Target, a tetratricopeptide repeat protein from Neisseriales: MTILPSILHDQITALLDAGDRLFEKGNDTAALAKYREAEALLPTERERFEASTMVVAAIGDTLFQLAQYPLVIDTLLPALGYPDGEDNPFIHLRLGQSLLETGEEARALAHLAQAFEYGGLDVYEDEDDKYLDFLKARIDF

Starting antibody Fv: VH: QVQLVQSGAEVKKPGASVKVSCKAFGYISPYHKMHWVRQAPGQGLEWVGWINPNKGKTNYAQKFQGRVTMTRDTSISTAYMELSRLRSDDTAVYYCARQDLYPFREVIWGQGTMVTVSS VL: DIQMTQSPSSVSASVGDRVTIACRASESLLKALNWYQQRPGKAPQLLIYAASSLASGVPSRFSGSGSGTDFTLTINSLQPEDFATYYCQQYRSLPPTFGGGTKLEIK

This is the structural model for those sequences.
């Protein structure tokens, strides 16, 4: 686990918090802009820093709320190689949902199953029923 | 670096109610649940329920259904657990615990609140 | 509810020893299992999530293994700070349920 210099960490954390406040109010476009500012501060070697996963997860989630599913996939696939990425049920959830929305059902199933395997049923609690229904129809619980 | 700070110890008589608070400090992601877990003296851990602080949705263990109410005040980043019709076997330390969907590899616990129910 | 059975209920060991703690679930959890450490008078602390993944800041002498119904926490080369009570906890389904705990005592 590698941490950022404290000044950079504080700047990124402040931008994430500002984005989260906008996201909670439903202002997804403004939230995305804040998360993109945080992304611009990440070191080039993203895969070395836990902060990269946090920033990229926030961007991917916001793009998902904006229904930009191909961009969600492009954003979150590399994050599987970041710290806390490969076994992160939230990253798999948003990947699986977005793959389903773009019609890639086999890839969607793999990620939705990984989200369930790592995160349990609670990962689906706040999600549209169609995603858990898709999973239940195709795997044994 | 999230920190959870709970309200102080309470002594109650059977039949009363108690309301425990849990205030969060530090960065707060939009996807988290605040869990409440209790531990009777010398005993193991028992889940009471959770609240989604952003949406207000709750889920309670069956044993506490009808006696527990979980609420929040998002303006001060505080969650509450109220337990009514207290009995002596409700004597326990009550913990709040927060797990975010990212980073999933952290669960942050409050320091605990001792609730003593005695005649 | 998913029943969690933990064994042994207590174990005595010396600094430097290897200790193994078992946890069995009444239904398959896949990998949805946490391990917690609780020192006397303190809140629990997450050690392992997803059966085998180390939580933030946890030393590598801790490891978890298993999937399905049978899980193991292993502590290699015990340190003085490791004497505590250990709990497994499933989070596959509501309600989350805990094992009965394993108290690790200095020999």
């Amino acid at each position: 686990m590698t941490i950022l210099p404290s000044i950079l960490h504080d700047q990124i954390t402040a931008l994430l918090d500002a984005g989260d406040r906008l996201f909670e109010k439903g202002n997804d476009t403004a939230a995305l802009a804040k998360y993109r500012e945080a992304e611009a501060l990440l070191p080039t070697e993203r895969e070395r820093f836990e902060a990269s996963t946090m920033v990229v997860a926030a961007i991917g989630d916001t793009l998902f709320q904006l229904a930009q599913y191909p961009l969600v996939i492009d954003t979150l696939l590399p994050a599987l190689g970041y710290p806390d990425g490969e076994d992160n049920p939230f990253i798999h959830l948003r990947l699986g949902q977005s793959l389903l929305e773009t019609g890639e059902e086999a890839r969607a199933l793999a990620h939705l199953a990984q989200a369930f395997e790592y995160g349990g049923l609670d990962v689906y609690e706040d999600e549209d029923d169609k995603y858990l229904d898709f999973l239940k129809a195709r795997i044994d619980f | 670096q999230v920190q959870l700070v709970q309200s102080g110890a309470e002594v109650k008589k059977p039949g009363a109610s108690v309301k425990v608070s849990c205030k969060a400090f530090g960065y707060i992601s939009p996807y988290h649940k605040m869990h409440w877990v209790r531990q009777a003296p010398g005993q193991g851990l028992e889940w009471v329920g959770w609240i989604n602080p952003n949406k207000g949705k709750t889920n309670y263990a069956q044993k506490f259904q009808g006696r527990v109410t979980m609420t929040r005040d998002t303006s001060i980043s505080t969650a509450y657990m109220e337990l009514s019709r207290l009995r002596s076997d409700d004597t326990a330390v009550y913990y709040c615990a927060r797990q975010d969907l990212y980073p999933f590899r952290e669960v942050i616990w409050g320091q605990g609140t001792m609730v003593t129910v005695s005649s | 509810d998913i029943q969690m059975t933990q064994s042994p209920s207590s174990v005595s060991a010396s600094v430097g020893d290897r200790v193994t703690i078992a946890c069995r679930a009444s239904e398959s959890l896949l990998k949805a299992l946490n391990w917690y450490q609780q020192r006397p008078g303190k809140a629990p602390q997450l050690l392992i999530y997803a059966a085998s993944s180390l939580a933030s800041g946890v030393p590598s002498r801790f490891s978890g293994s298993g999937s399905g119904t049978d899980f193991t926490l292993t502590i290699n080369s015990l340190q003085p700070e490791d004497f505590a009570t250990y709990y497994c906890q499933q989070y596959r389904s509501l309600p989350p349920t805990f094992g009965g705990g394993t108290k690790l005592e200095i020999k």

The site was largely helical and acidic, with D20, E50, D61, D84 and D122 among nonpolar residues such as F23, M54 and F90. Binder residues are marked VH or VL and numbered sequentially along each chain; unmarked residues are the target's. All structures and outcomes were computed, and none was confirmed by experiment.

The first candidate, R to S at VH position 105, ranked far higher than the start and became the incumbent. In CDR-H3, the arginine had formed a salt bridge with E50 and rested against D84. Serine hydrogen-bonded to E50, while the VH L101 backbone gained a bond to N88 and VH K57 settled against E125. A smaller side chain may have let the loop seat better.

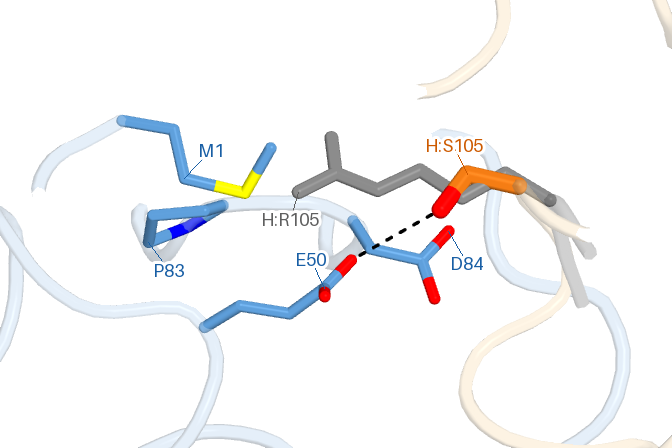
R to S at VH position 105 near E50 and D84, with the old side chain gray, the new one orange and target residues blue. Each close-up shows one of several predicted models, with close polar atoms joined by dashes; some don't hold up in repeat predictions, and the text doesn't count them.

Mutating Y to F at VL position 91 sharply reduced predicted binding. This CDR-L3 tyrosine had lain against Y118 and G119 and hydrogen-bonded to the Y118 backbone. Phenylalanine lacks only the hydroxyl, which suggested that the bond mattered, although the mutant could not be placed reliably on the target.

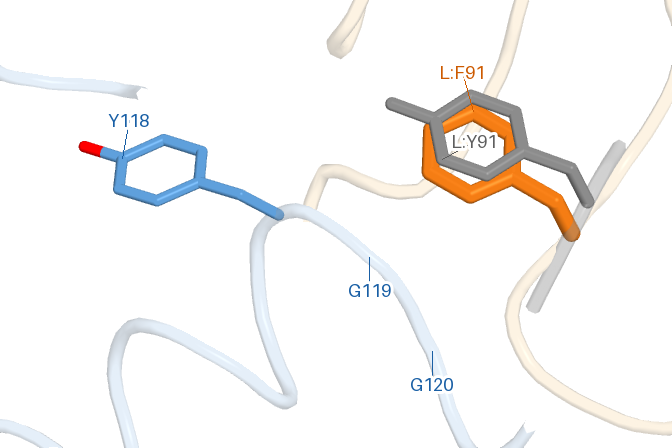
Y to F at VL position 91, with Y118, G119 and G120.

With N to Y at VH position 52, the candidate was a much poorer predicted binder. A hydrogen bond from CDR-H2 to D126 gave way to simple packing, and a new salt bridge from VH K57 to D126 did not compensate. The bulky ring probably suited that carboxylate less well than the small amide.

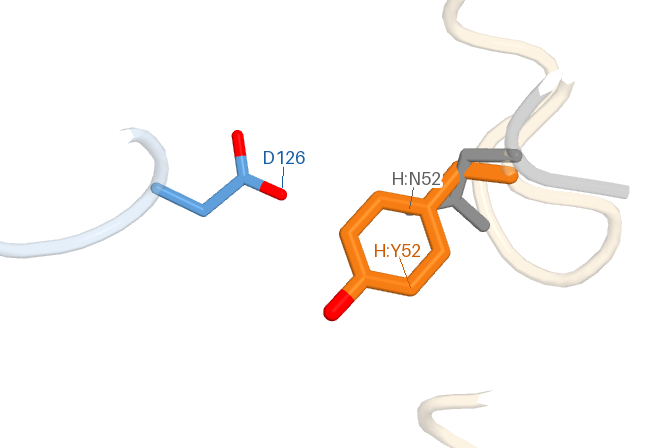
N to Y at VH position 52, beside D126.

Pairing S to R at VL position 53 with S to A at VL position 56 was predicted to be very damaging. In CDR-L2, arginine replaced a hydrogen bond to D87 with a salt bridge, and alanine gave up faint contact with M1 and E50. Losses elsewhere included the VH F104 backbone bond to D84. The longer side chain may have displaced the binder, but neither mutation was tested alone.

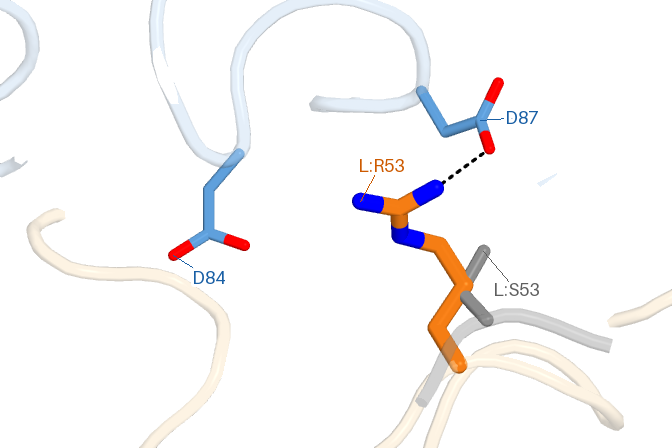
S to R at VL position 53, with D84 and D87.

Predicted binding improved with P to L at VH position 103, and the mutation was carried forward. Proline had touched M54, whereas leucine reached T53 as well. Its CDR-H3 neighbour VH Y102 gained contact with A58 and a hydrogen bond to D61, which VH Y31 released, and VH S29 met M54. Fuller coverage of this helix plausibly accounted for the gain.

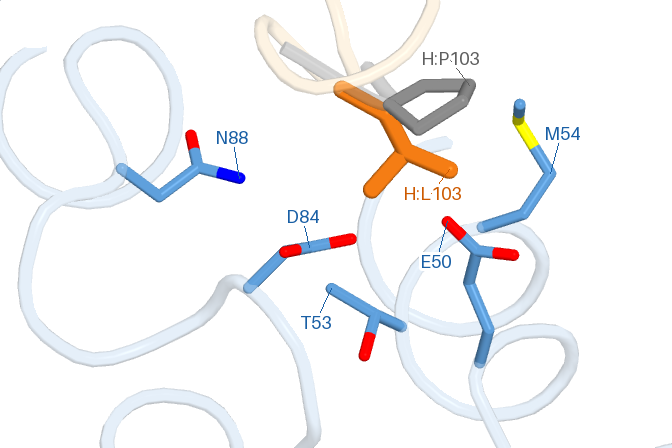
P to L at VH position 103, near T53 and M54.

A candidate combining P to R at VH position 30 and A to W at VL position 32 ranked lower than the incumbent. The CDR-H1 arginine formed a salt bridge with D61 and hydrogen bonds with Y35 and T62, while the CDR-L1 tryptophan lay against F116 and G120. However, VL L30 lost its hold on F116 and E117, and VH N52 its bond to D126. The larger residues seemed to win contacts at the expense of existing ones.

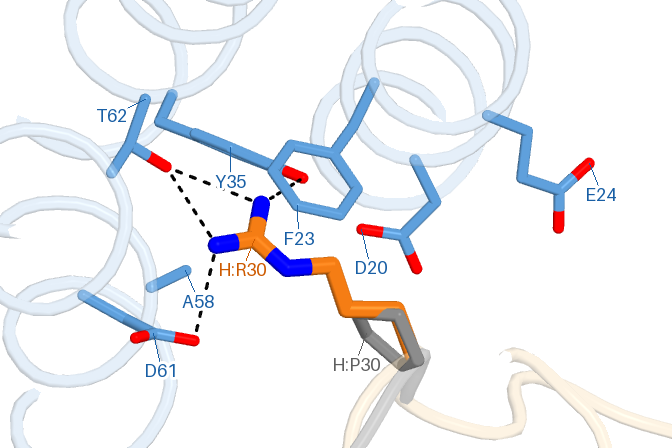
P to R at VH position 30, with D20, F23, Y35, D61 and T62.

Changing S to H at VH position 105 gave a poorer predicted binder. Serine had by then bonded to both E50 and D84; histidine held only D84, and CDR-H1 packing shifted. Together with the arginine result, this pointed to a preference for a small polar residue.

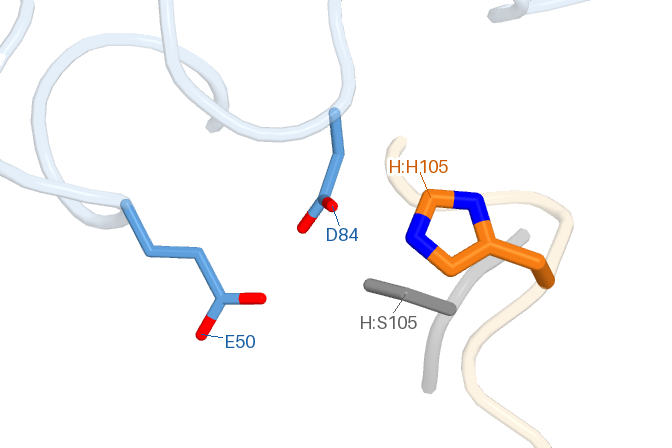
S to H at VH position 105, with E50 and D84.

K to Y at VH position 33, together with L to S at VL position 94, left predicted binding essentially unchanged, and the incumbent stayed. The lysine's salt bridge to D122 disappeared, but tyrosine bonded to that residue's backbone and the CDR-L3 serine also hydrogen-bonded to D122. Loss and gains may have cancelled.

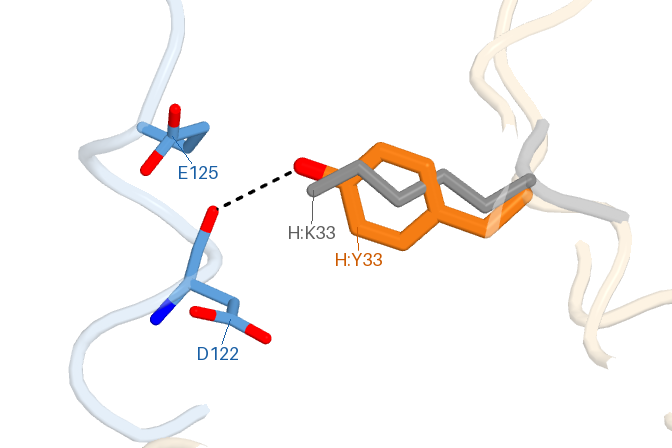
K to Y at VH position 33, near D122 and E125.

The candidate carrying Y to M at VH position 102 and Y to N at VL position 91 ranked far lower. Methionine preserved much of the packing around A57 and F90 but lost M54 and the hydrogen bond to D61. Asparagine only grazed Y118 and G119, without the backbone bond. Either change could have been responsible, though VL position 91 had already appeared sensitive.

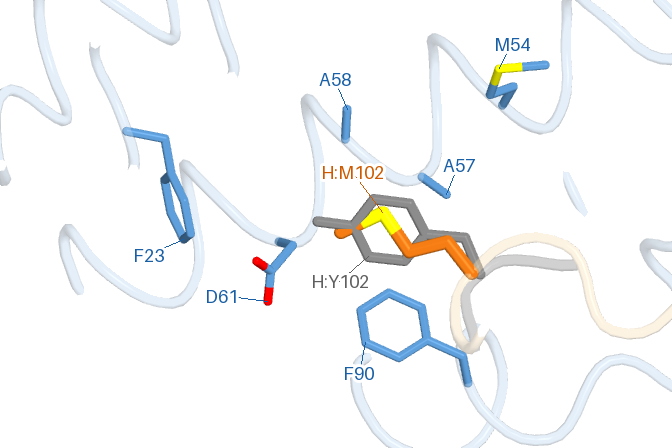
Y to M at VH position 102, among M54, A57, A58, D61 and F90.

I to L at VH position 28 was predicted to be tolerated, ranking about level with the incumbent, and was not kept. Both isomers merely brushed D20 and R21, consistent with a peripheral position in CDR-H1.

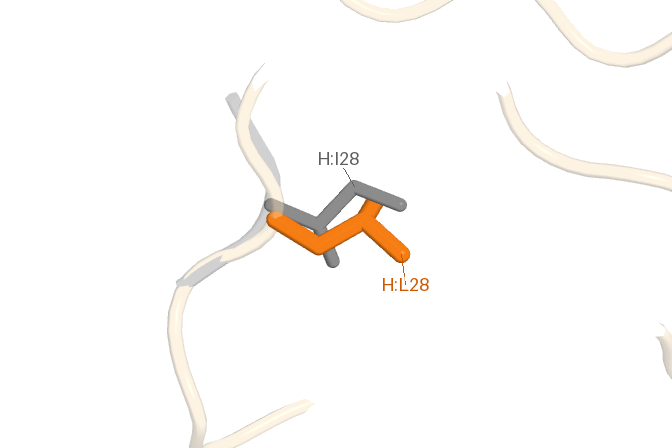
I to L at VH position 28, with no target residue close enough to be drawn.

After Y to H at VL position 49, predicted binding was about the same, so tyrosine remained. This framework residue had hydrogen-bonded to D84, whereas histidine scarcely reached D84 or D87. That bond apparently contributed little.

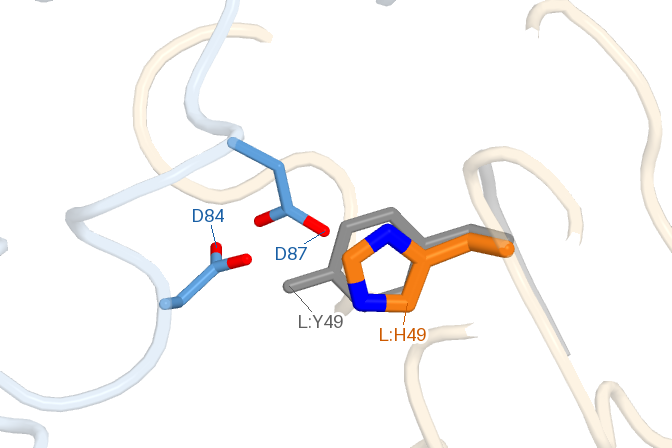
Y to H at VL position 49, with D84 and D87.

Introducing Y to L at VH position 102 and K to H at VL position 31 reduced predicted binding. Leucine still touched A57 and F90 but lost M54, A58 and D61, although VH Y31 regained its bond to D61. The CDR-L1 histidine stayed against E117 and Y118. The shrunken CDR-H3 footprint was a likely cause, though the pairing left this uncertain.

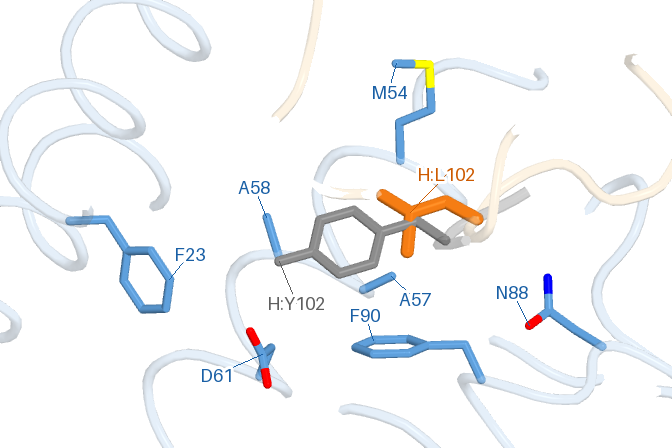
Y to L at VH position 102, with A57, D61, N88 and F90.

Y to I at VH position 31 plus L to I at VH position 101 ranked about level with the incumbent and was not adopted. The former moved its contact from F90 to F23, while the latter packed more closely on F90. Nonpolar contact seemed to have been redistributed with little net effect.

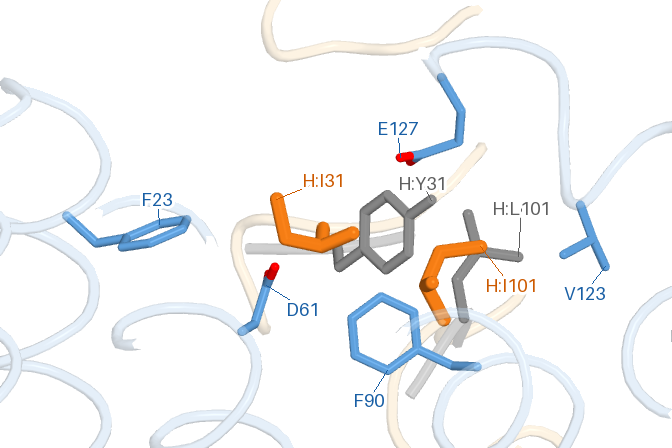
Y to I at VH position 31 and L to I at VH position 101, near F23, D61 and F90.

P to I at VH position 30 with K to R at VH position 33 made a better predicted binder, which became the incumbent. Isoleucine kept the packing on D20, F23 and E24 and added a backbone hydrogen bond to D20, plausibly through the amide hydrogen that proline lacks. Arginine extended the salt bridging from D122 to D126, while VH N52 lost its bond there. The contributions of these CDR-H1 mutations could not be separated.

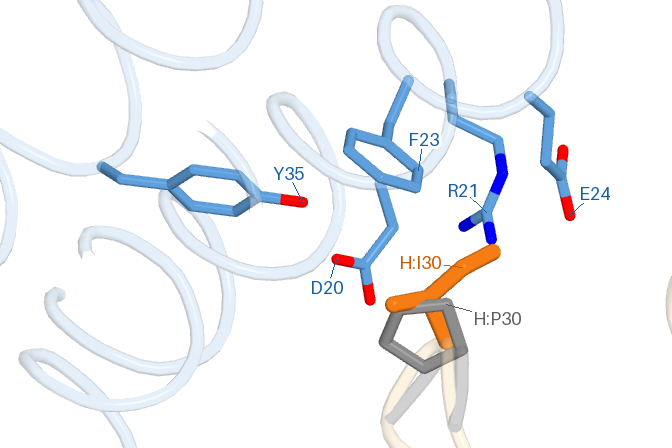
P to I at VH position 30, with D20, F23 and E24.

That candidate was the best overall, carrying VH I30, VH R33, VH L103 and VH S105. It ranked far higher than the start, and its interface was predicted with confidence.

Final design: VH: QVQLVQSGAEVKKPGASVKVSCKAFGYISIYHRMHWVRQAPGQGLEWVGWINPNKGKTNYAQKFQGRVTMTRDTSISTAYMELSRLRSDDTAVYYCARQDLYLFSEVIWGQGTMVTVSS VL: DIQMTQSPSSVSASVGDRVTIACRASESLLKALNWYQQRPGKAPQLLIYAASSLASGVPSRFSGSGSGTDFTLTINSLQPEDFATYYCQQYRSLPPTFGGGTKLEIK

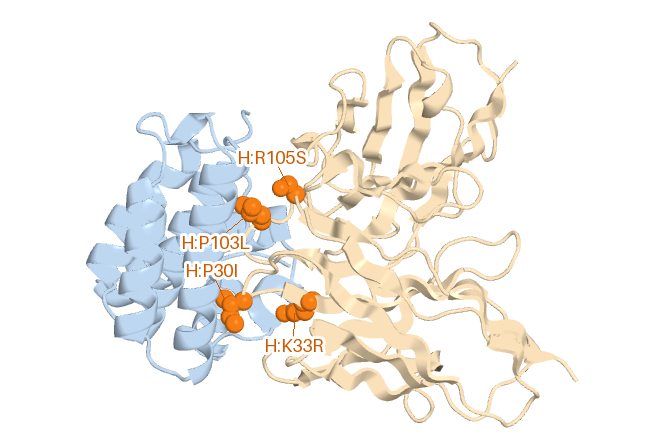
The final complex, with the target pale blue, the binder pale orange and side chains that differ from the start as orange spheres.

The predictions favored an interface built around CDR-H3, with a small polar residue at VH 105 for E50 and D84, and leucine at VH 103 over T53 and M54. They also favored tyrosine at VL 91, bonded to the Y118 backbone, and asparagine over tyrosine at VH 52. Paired mutations gave less direct support for tyrosine at VH 102 against D61 and F90, an aliphatic residue at VH 30, and arginine at VH 33 facing D122 and D126. VH Y27 on the D20 helix and VL R92 against F116 also formed part of the interface but were never varied.

The predictions argued against removing the VL 91 hydroxyl, adding bulk at VH 52 or VH 105, and adding positive charge merely because the target is acidic: several candidates gained salt bridges and still ranked lower.